# Fitting a minibinder to a DUF6457 domain

How can one small protein cover a nonpolar helical surface while also accommodating the acidic and basic side chains around it? That is the problem posed by this site on a DUF6457 domain-containing protein from Pseudonocardiaceae.

Target sequence: MDTLTDWTSAVCSDLGLNADELDCAVATRIEHEVRRGLPRSMAPVTVYLLGVAVGRGLSPEDAAARLDELIRQRCGIDWRD

Starting minibinder, 75 residues in three helices: SELRRLRRKENRLVARLARLAASGESEREYRRTLRRAVRVITRFVREAARQGVSHLARPARNFLLSASRYLAENN

Co-folded model of the target and the binder:
């Protein structure tokens, strides 16, 4: 059902991480969009990179918008840095 | 320091995951690498908390959740 959200709460509690409701919702949306347009195995990688961007000061919404655009432009194509 | 070492290791593992995902070549190797990344990143989270710098573990939270979901879905 809402397994990812329940898991998020358990992991954050167990590891002592602060949960940001907006940050979590954004990551869930991006994971969903990746699964629609890219191989499912790209989801953990994309979510990791989203977290790096947010940790460096980019807003969750801005980072998500950039990823949304990139996914649309490169659907199914090589993810080169 | 230990955090810097763990960060370098996690960056290498995530880059490898990206290459394995793009190739689609070996699901077994991808899953093995993903489990290893989960262990290293979990260690980073614990070490960051021990040092009072939990904010440095921001990338870990959502990755661990996505990785756990991926690993659970194929079994």

Every structure and binding verdict here comes from computation, not from experiment. Each candidate is made from, and compared with, the best design so far, called the reference.

## R61->M

With R61->M, does the binder become less sticky toward the target?

Result: No, it is predicted to be about equally sticky. On helix 3, arginine forms a salt bridge with target D23, hydrogen-bonds to the N18 backbone and touches C12 and L17. Methionine instead meets target V11 and L15 in a shifted pose. Nonpolar packing may offset the lost polar contacts. The starting design remains the reference.

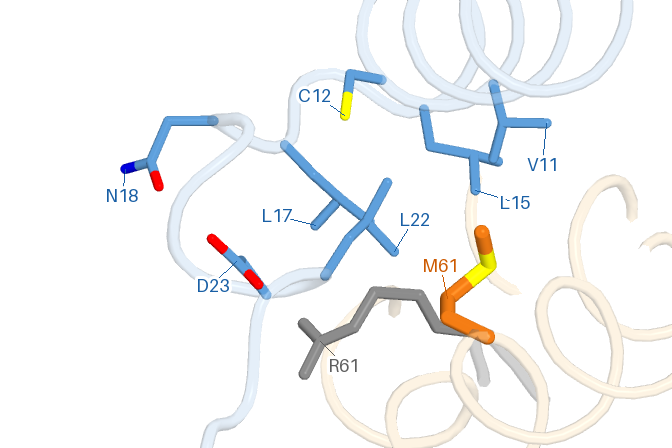
R61->M near target V11, L15, N18 and D23, with the old side chain gray, the new one orange and target residues blue. Throughout, dashed lines are the polar contacts of just the one model drawn; the discussion ignores those that don't recur across predictions.

## P59->G + Y70->M

Does the binder bind better with P59->G + Y70->M?

Result: No, predicted binding is about the same. On helix 3, glycine only grazes target G51, where proline rests. Methionine keeps tyrosine's contacts with target R40 and S41 and adds P44. Neither ring seems essential here, although opposing effects could cancel. Neither mutation is kept.

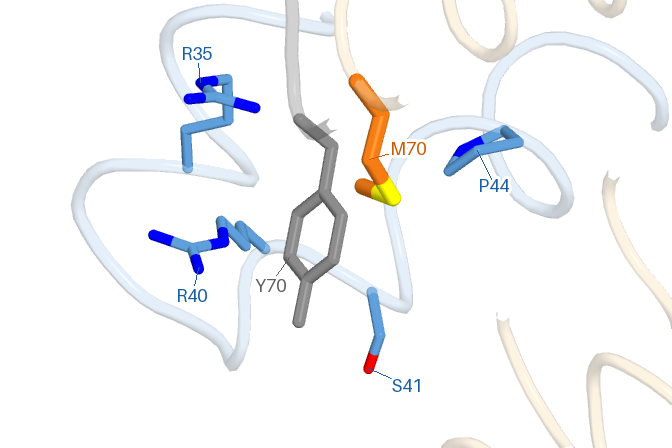
Y70->M beside target R35, R40, S41 and P44.

## A57->I + S66->K

Would dropping A57->I + S66->K mean missing a better binder?

Result: No, predicted binding declines, and the pair is dropped. On the reference's helix 3, A57 brushes target L17, while S66 hydrogen-bonds to target E31 and sits against V47. Lysine could complement the glutamate's charge but may be too long for the space. The candidate cannot be placed reliably on the target, so contacts cannot settle the cause.

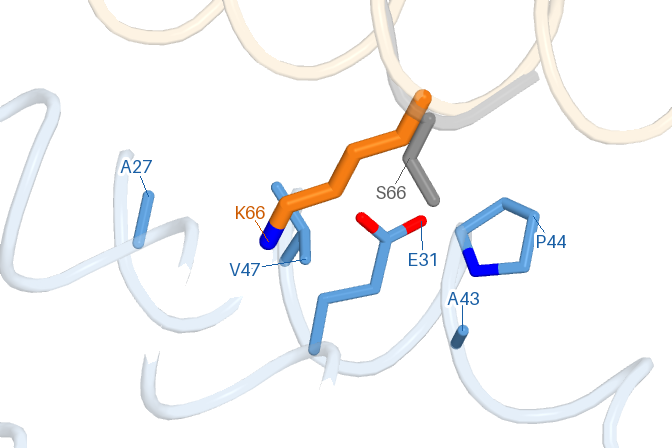
S66->K laid onto the earlier pose, near target E31, P44 and V47.

## R58->K

Tighter or looser binding after R58->K?

Result: Neither, really, in the prediction. On helix 3, arginine skims target D23 and lysine skims D20. Exchanging one loosely engaged positive side chain for another plausibly changes little, and the reference stands.

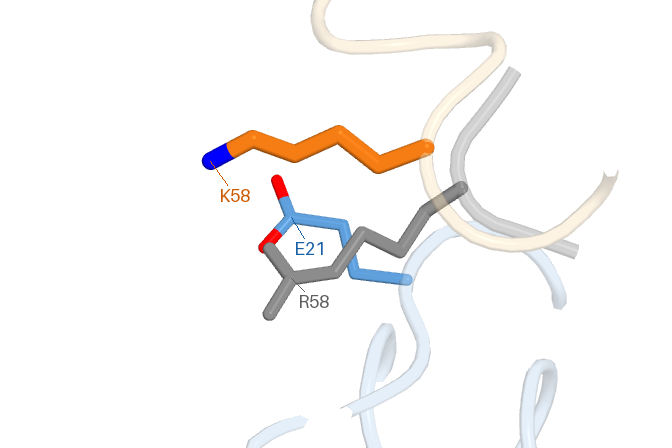
R58->K near target E21.

## I41->M + N62->Y

Does I41->M + N62->Y weaken binding?

Result: No, it strengthens predicted binding. Methionine on helix 2 lies against target Y48, as isoleucine does. On helix 3, tyrosine keeps asparagine's contact with target A27 and extends to V47 and G51, while binder R58 gains target V54. Glycine leaves room on a helix surface that a ring can cover, which may explain the gain, though the two mutations are not tested separately. Both enter the reference.

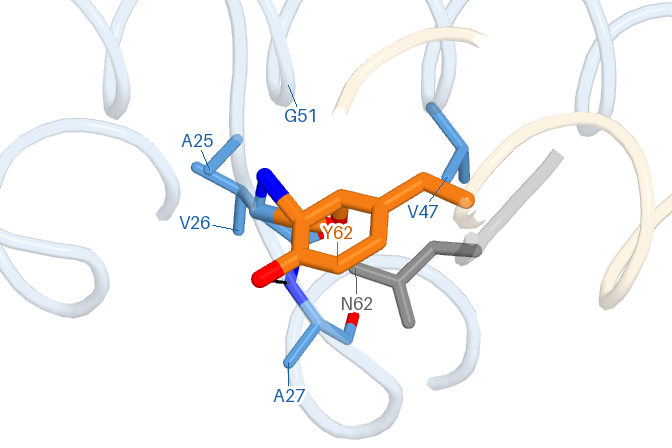
N62->Y among target A27, V47 and G51.

## R58->I

Is R58->I an upgrade?

Result: Yes, a predicted upgrade. Both side chains contact target G51 and V54, but isoleucine brings no charge to this nonpolar patch, probably making it easier to bury. The pose also shifts: binder L65 reaches target C24, and binder R69 hydrogen-bonds to target T28 and moves clear of the like-charged R35. I58 is carried forward.

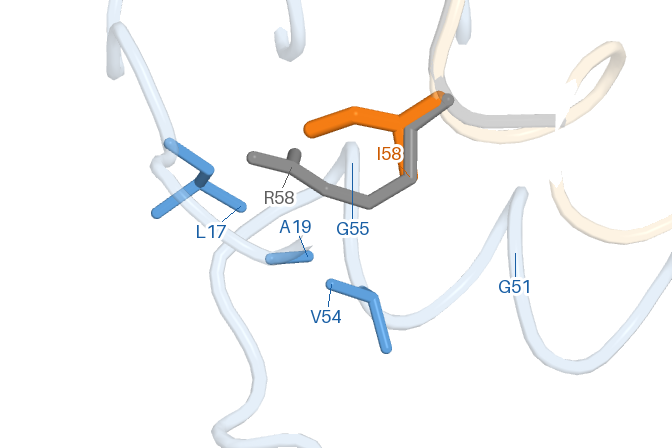
R58->I beside target G51, V54 and G55.

## R61->Y + Y62->Q

With R61->Y + Y62->Q, does the binder become less sticky?

Result: Yes, it is predicted to be far less sticky. Binder R61 by now hardly reaches target D20, and tyrosine there gains V11, L17 and L22. Glutamine at binder position 62, however, keeps only target V47, giving up L50 and G51. The new packing apparently cannot make up for the missing ring. The reference stays.

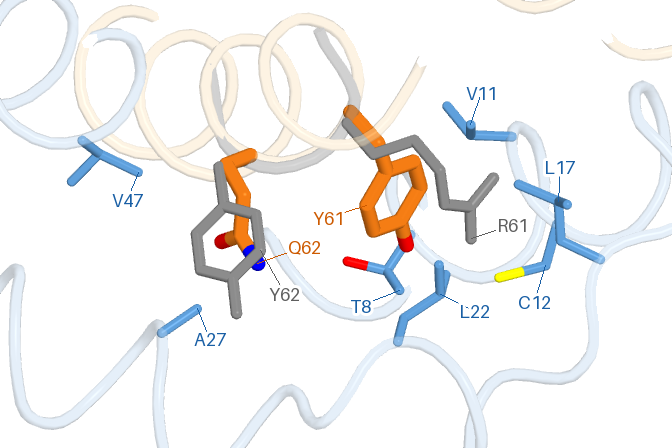
R61->Y + Y62->Q with target V11, L17, L22 and V47.

## M41->F + Y70->I

Does the binder bind better with M41->F + Y70->I?

Result: No, predicted binding is worse. Phenylalanine still meets target Y48, while isoleucine keeps target R40 and trades S41 for P44. The pose shifts, and hydrogen bonds from binder N11 to target Y48 and binder S66 to target E31 disappear. Either new shape could be disturbing these polar contacts, and neither is kept.

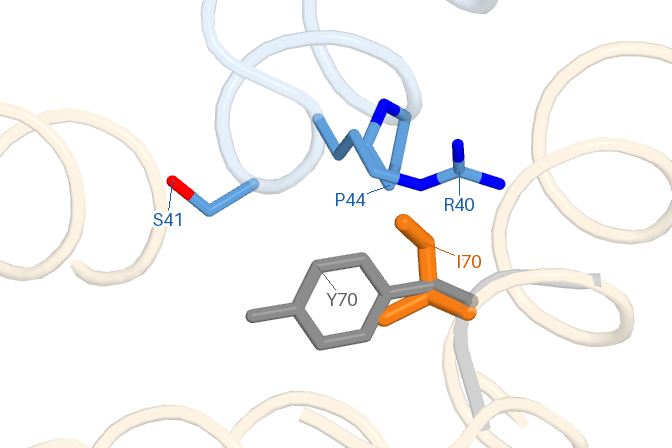
Y70->I beside target R40, S41 and P44.

## Y62->R

Would leaving out Y62->R mean missing a better binder?

Result: No, predicted binding declines sharply, so it is left out. Arginine retains target V47 but loses L50 and G51, and in the shifted pose binder I58 comes away from target G51 and V54. This single mutation isolates the value of Y62. Its ring appears to cover the nonpolar patch and support neighboring contacts in a way that a flexible, polar side chain does not.

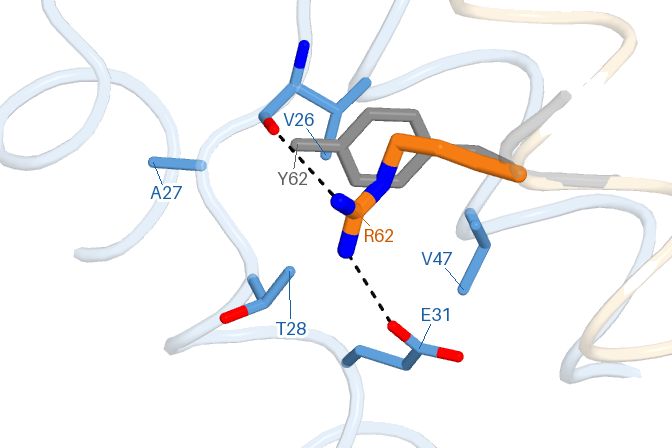
Y62->R near target A27, E31 and V47.

## H55->Y + S66->H

Tighter or looser binding after H55->Y + S66->H?

Result: Much looser, as modelled. Position 55 on binder helix 3 has no stable target contact with either side chain. Histidine at 66 keeps target V47 but loses serine's hydrogen bond to E31 and contact with P44, and the pose moves. Bulk at 66 is the likelier cause, though it is not isolated. The reference is unchanged.

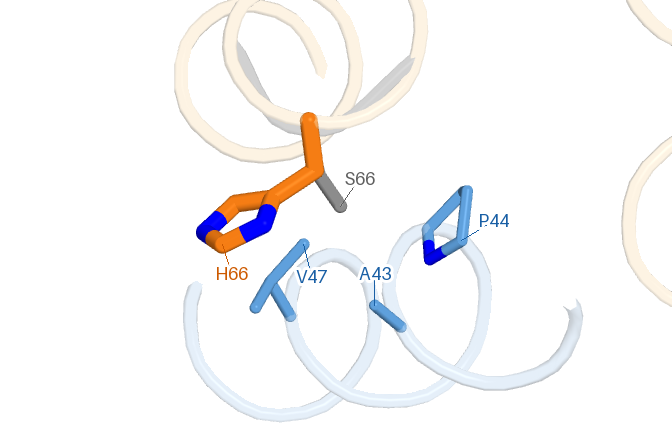
S66->H beside target A43, P44 and V47.

## A21->L + S66->H

Does A21->L + S66->H weaken binding?

Result: Yes, predicted binding weakens greatly. In the reference, A21 on helix 1 sits against target S41 and M42, and binder S66 bonds to target E31. No dependable arrangement emerges once both are enlarged, so crowding is only an inference. The recurrence of S66->H casts suspicion on histidine without clearing leucine. Both are discarded.

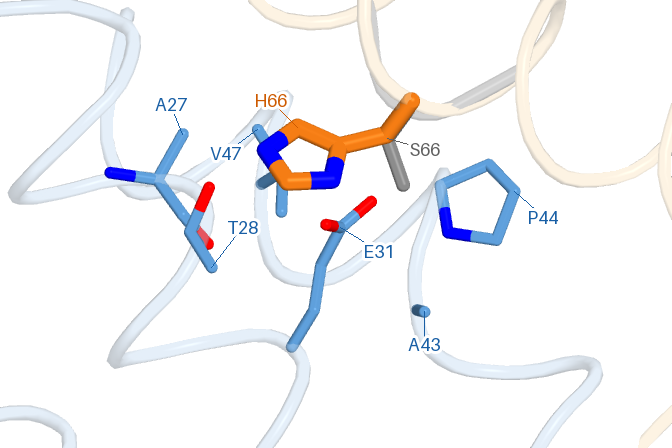
S66->H laid onto the earlier pose, near target E31, P44 and V47.

## I58->F + Y62->R

Is I58->F + Y62->R an upgrade?

Result: No, a large predicted downgrade. Phenylalanine preserves isoleucine's contacts with target G51 and V54, but arginine again holds only V47, losing L50 and G51. A ring at binder position 58 does not rescue a mutation that is already very costly alone. The reference keeps I58 and Y62.

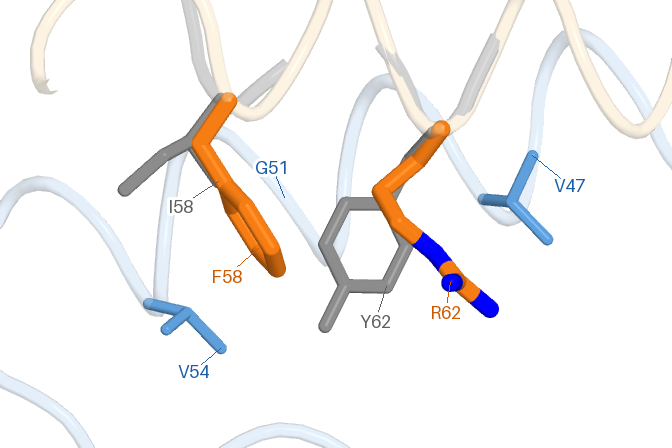
I58->F + Y62->R with target V47, G51 and V54.

## A18->L

With A18->L, does the binder become less sticky?

Result: No, its predicted stickiness is about equal. On helix 1, leucine keeps alanine's contact with target V45 and adds M42, while binder L17 also reaches target V45. Binder N11 loses its hydrogen bond to target Y48, which may cancel the added packing. The reference retains alanine.

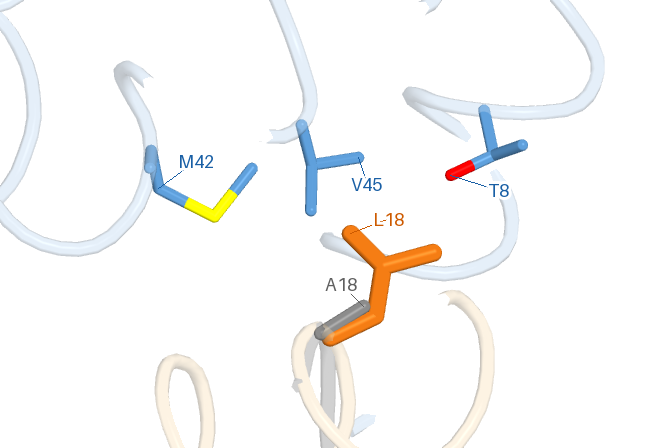
A18->L near target T8, M42 and V45.

## L65->F

Does the binder bind better with L65->F?

Result: Yes, it is predicted to bind better. Leucine on helix 3 touches target C24, whereas phenylalanine spans L22, C24 and A27. Binder Y62 also gains target V54 and a hydrogen bond to the E21 backbone, although binder R69 loses its bond to target T28. The broader ring probably fills the junction of target loop and helix more completely. F65 joins the reference.

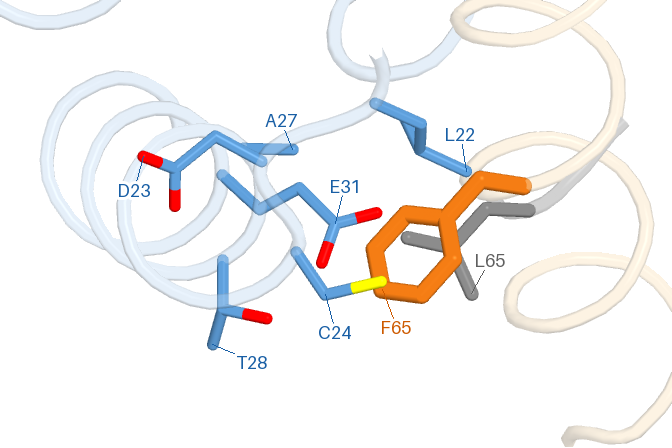
L65->F beside target L22, C24 and A27.

## A22->V + R43->A

Would dropping A22->V + R43->A mean missing a better binder?

Result: No, it is predicted to bind about the same. On helix 1, valine just brushes target M42, where alanine has no lasting contact. Position 43 on binder helix 2 has no steady partner before or after. Both seem peripheral, and neither mutation is kept.

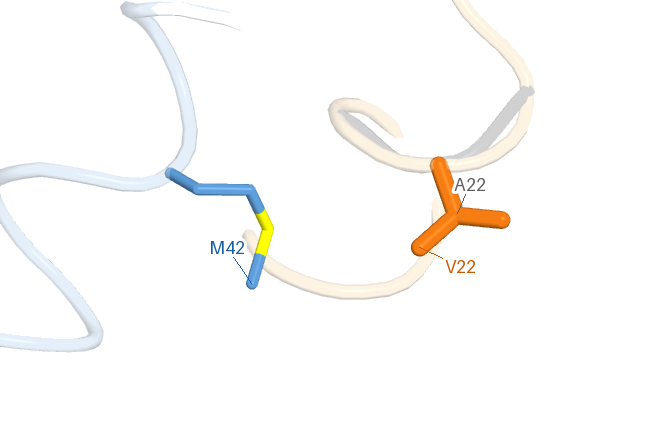
A22->V, from the paired mutations, near target M42.

## A22->V

Tighter or looser binding after A22->V alone?

Result: Neither, really, as computed. Valine again makes only glancing contact with target M42, probably burying too little surface to matter. This suggests that R43->A masks no benefit in the preceding pair. The reference stands.

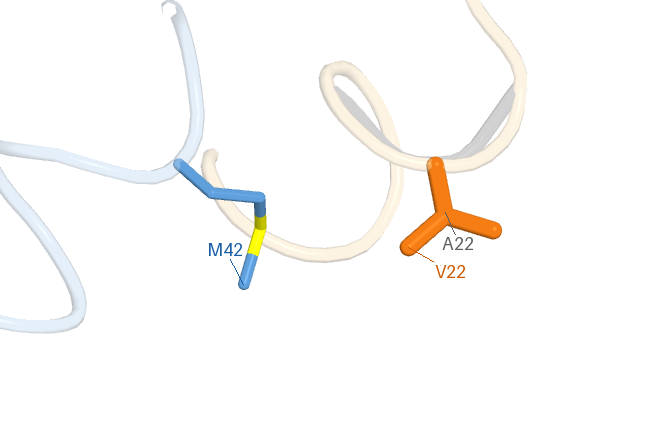
A22->V alone near target M42.

## L34->V

Does L34->V weaken binding?

Result: Yes, it does in the prediction. Leucine on helix 2 rests against target P44, while the shorter valine finds no steady contact. Binder A18 also loses target V45, and binder S66 loses target P44. Reach seems to matter here as well as nonpolar character, so L34 stays.

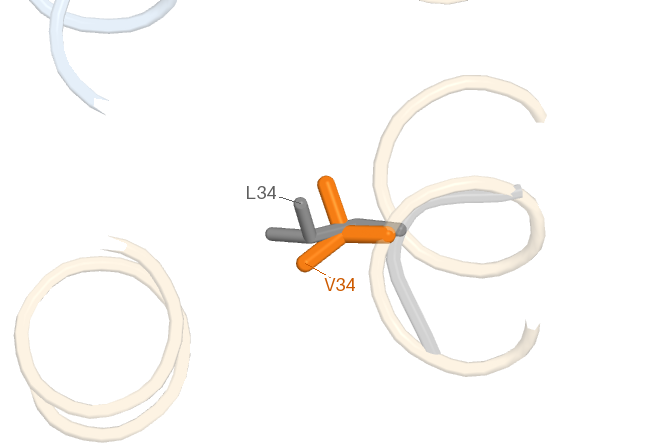
L34->V, with no target residue close enough to be drawn.

## A67->W

Is A67->W an upgrade?

Result: No, a steep predicted downgrade. Alanine on helix 3 lightly touches target P44, whereas tryptophan contacts target W7. Meanwhile, binder Y62 loses target V54 and its hydrogen bond to the E21 backbone. The large ring may gain its contact at the expense of the helix's fit elsewhere, and it is not kept.

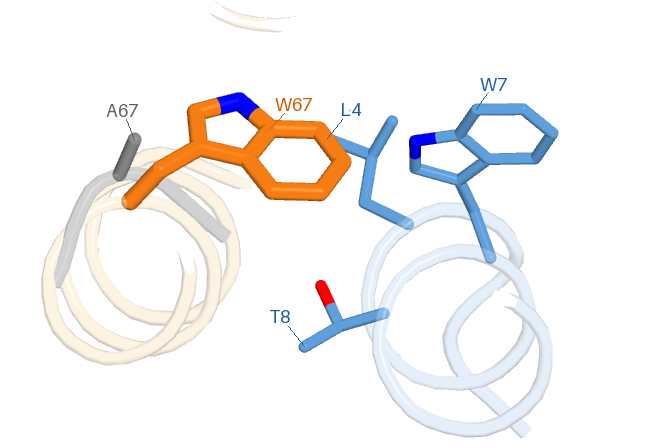
A67->W near target L4, W7 and T8.

## Which design comes out best?

The best design carries I41->M + R58->I + N62->Y + L65->F. It is predicted to bind far better than the start, with a confidently modelled interface.

Final sequence: SELRRLRRKENRLVARLARLAASGESEREYRRTLRRAVRVMTRFVREAARQGVSHLAIPARYFLFSASRYLAENN

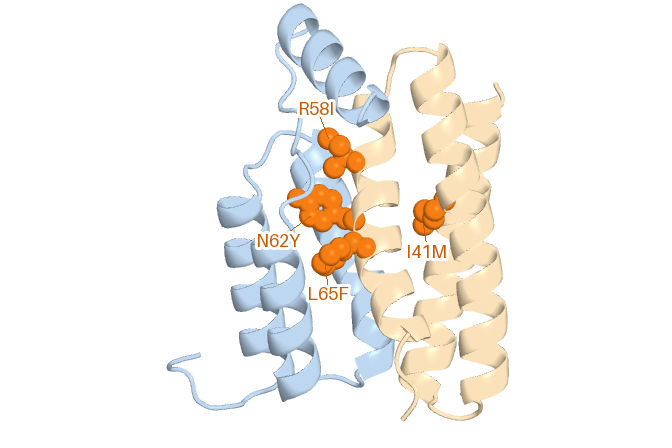
The final complex, with the target pale blue, the binder pale orange and side chains that differ from the start as orange spheres.

## What does this target want from a binder?

The predictions favor uncharged packing along helix 3. Binder I58 covers target G51, V54 and G55, and binder F65 covers target L22, C24 and A27. Between them, binder Y62 spans target V47, L50 and G51 and hydrogen-bonds to the backbone of E21 and D23.

On helix 2, the predictions favor leucine's reach at 34 toward target P44. Target Y48 is surrounded by nonpolar binder V14, M41, P59 and F63, with a hydrogen bond from N11. At the charged edge, the binder's small S66 and positive R69 engage target E31, while binder E73 pairs with target R35 and R40.

The predictions disfavor arginine at binder position 62, valine at 34 and tryptophan at 67. Glutamine at 62 and larger residues at 66 also look unfavorable, though they appear only in paired mutations. Added bulk seems to help only when the main existing contacts survive.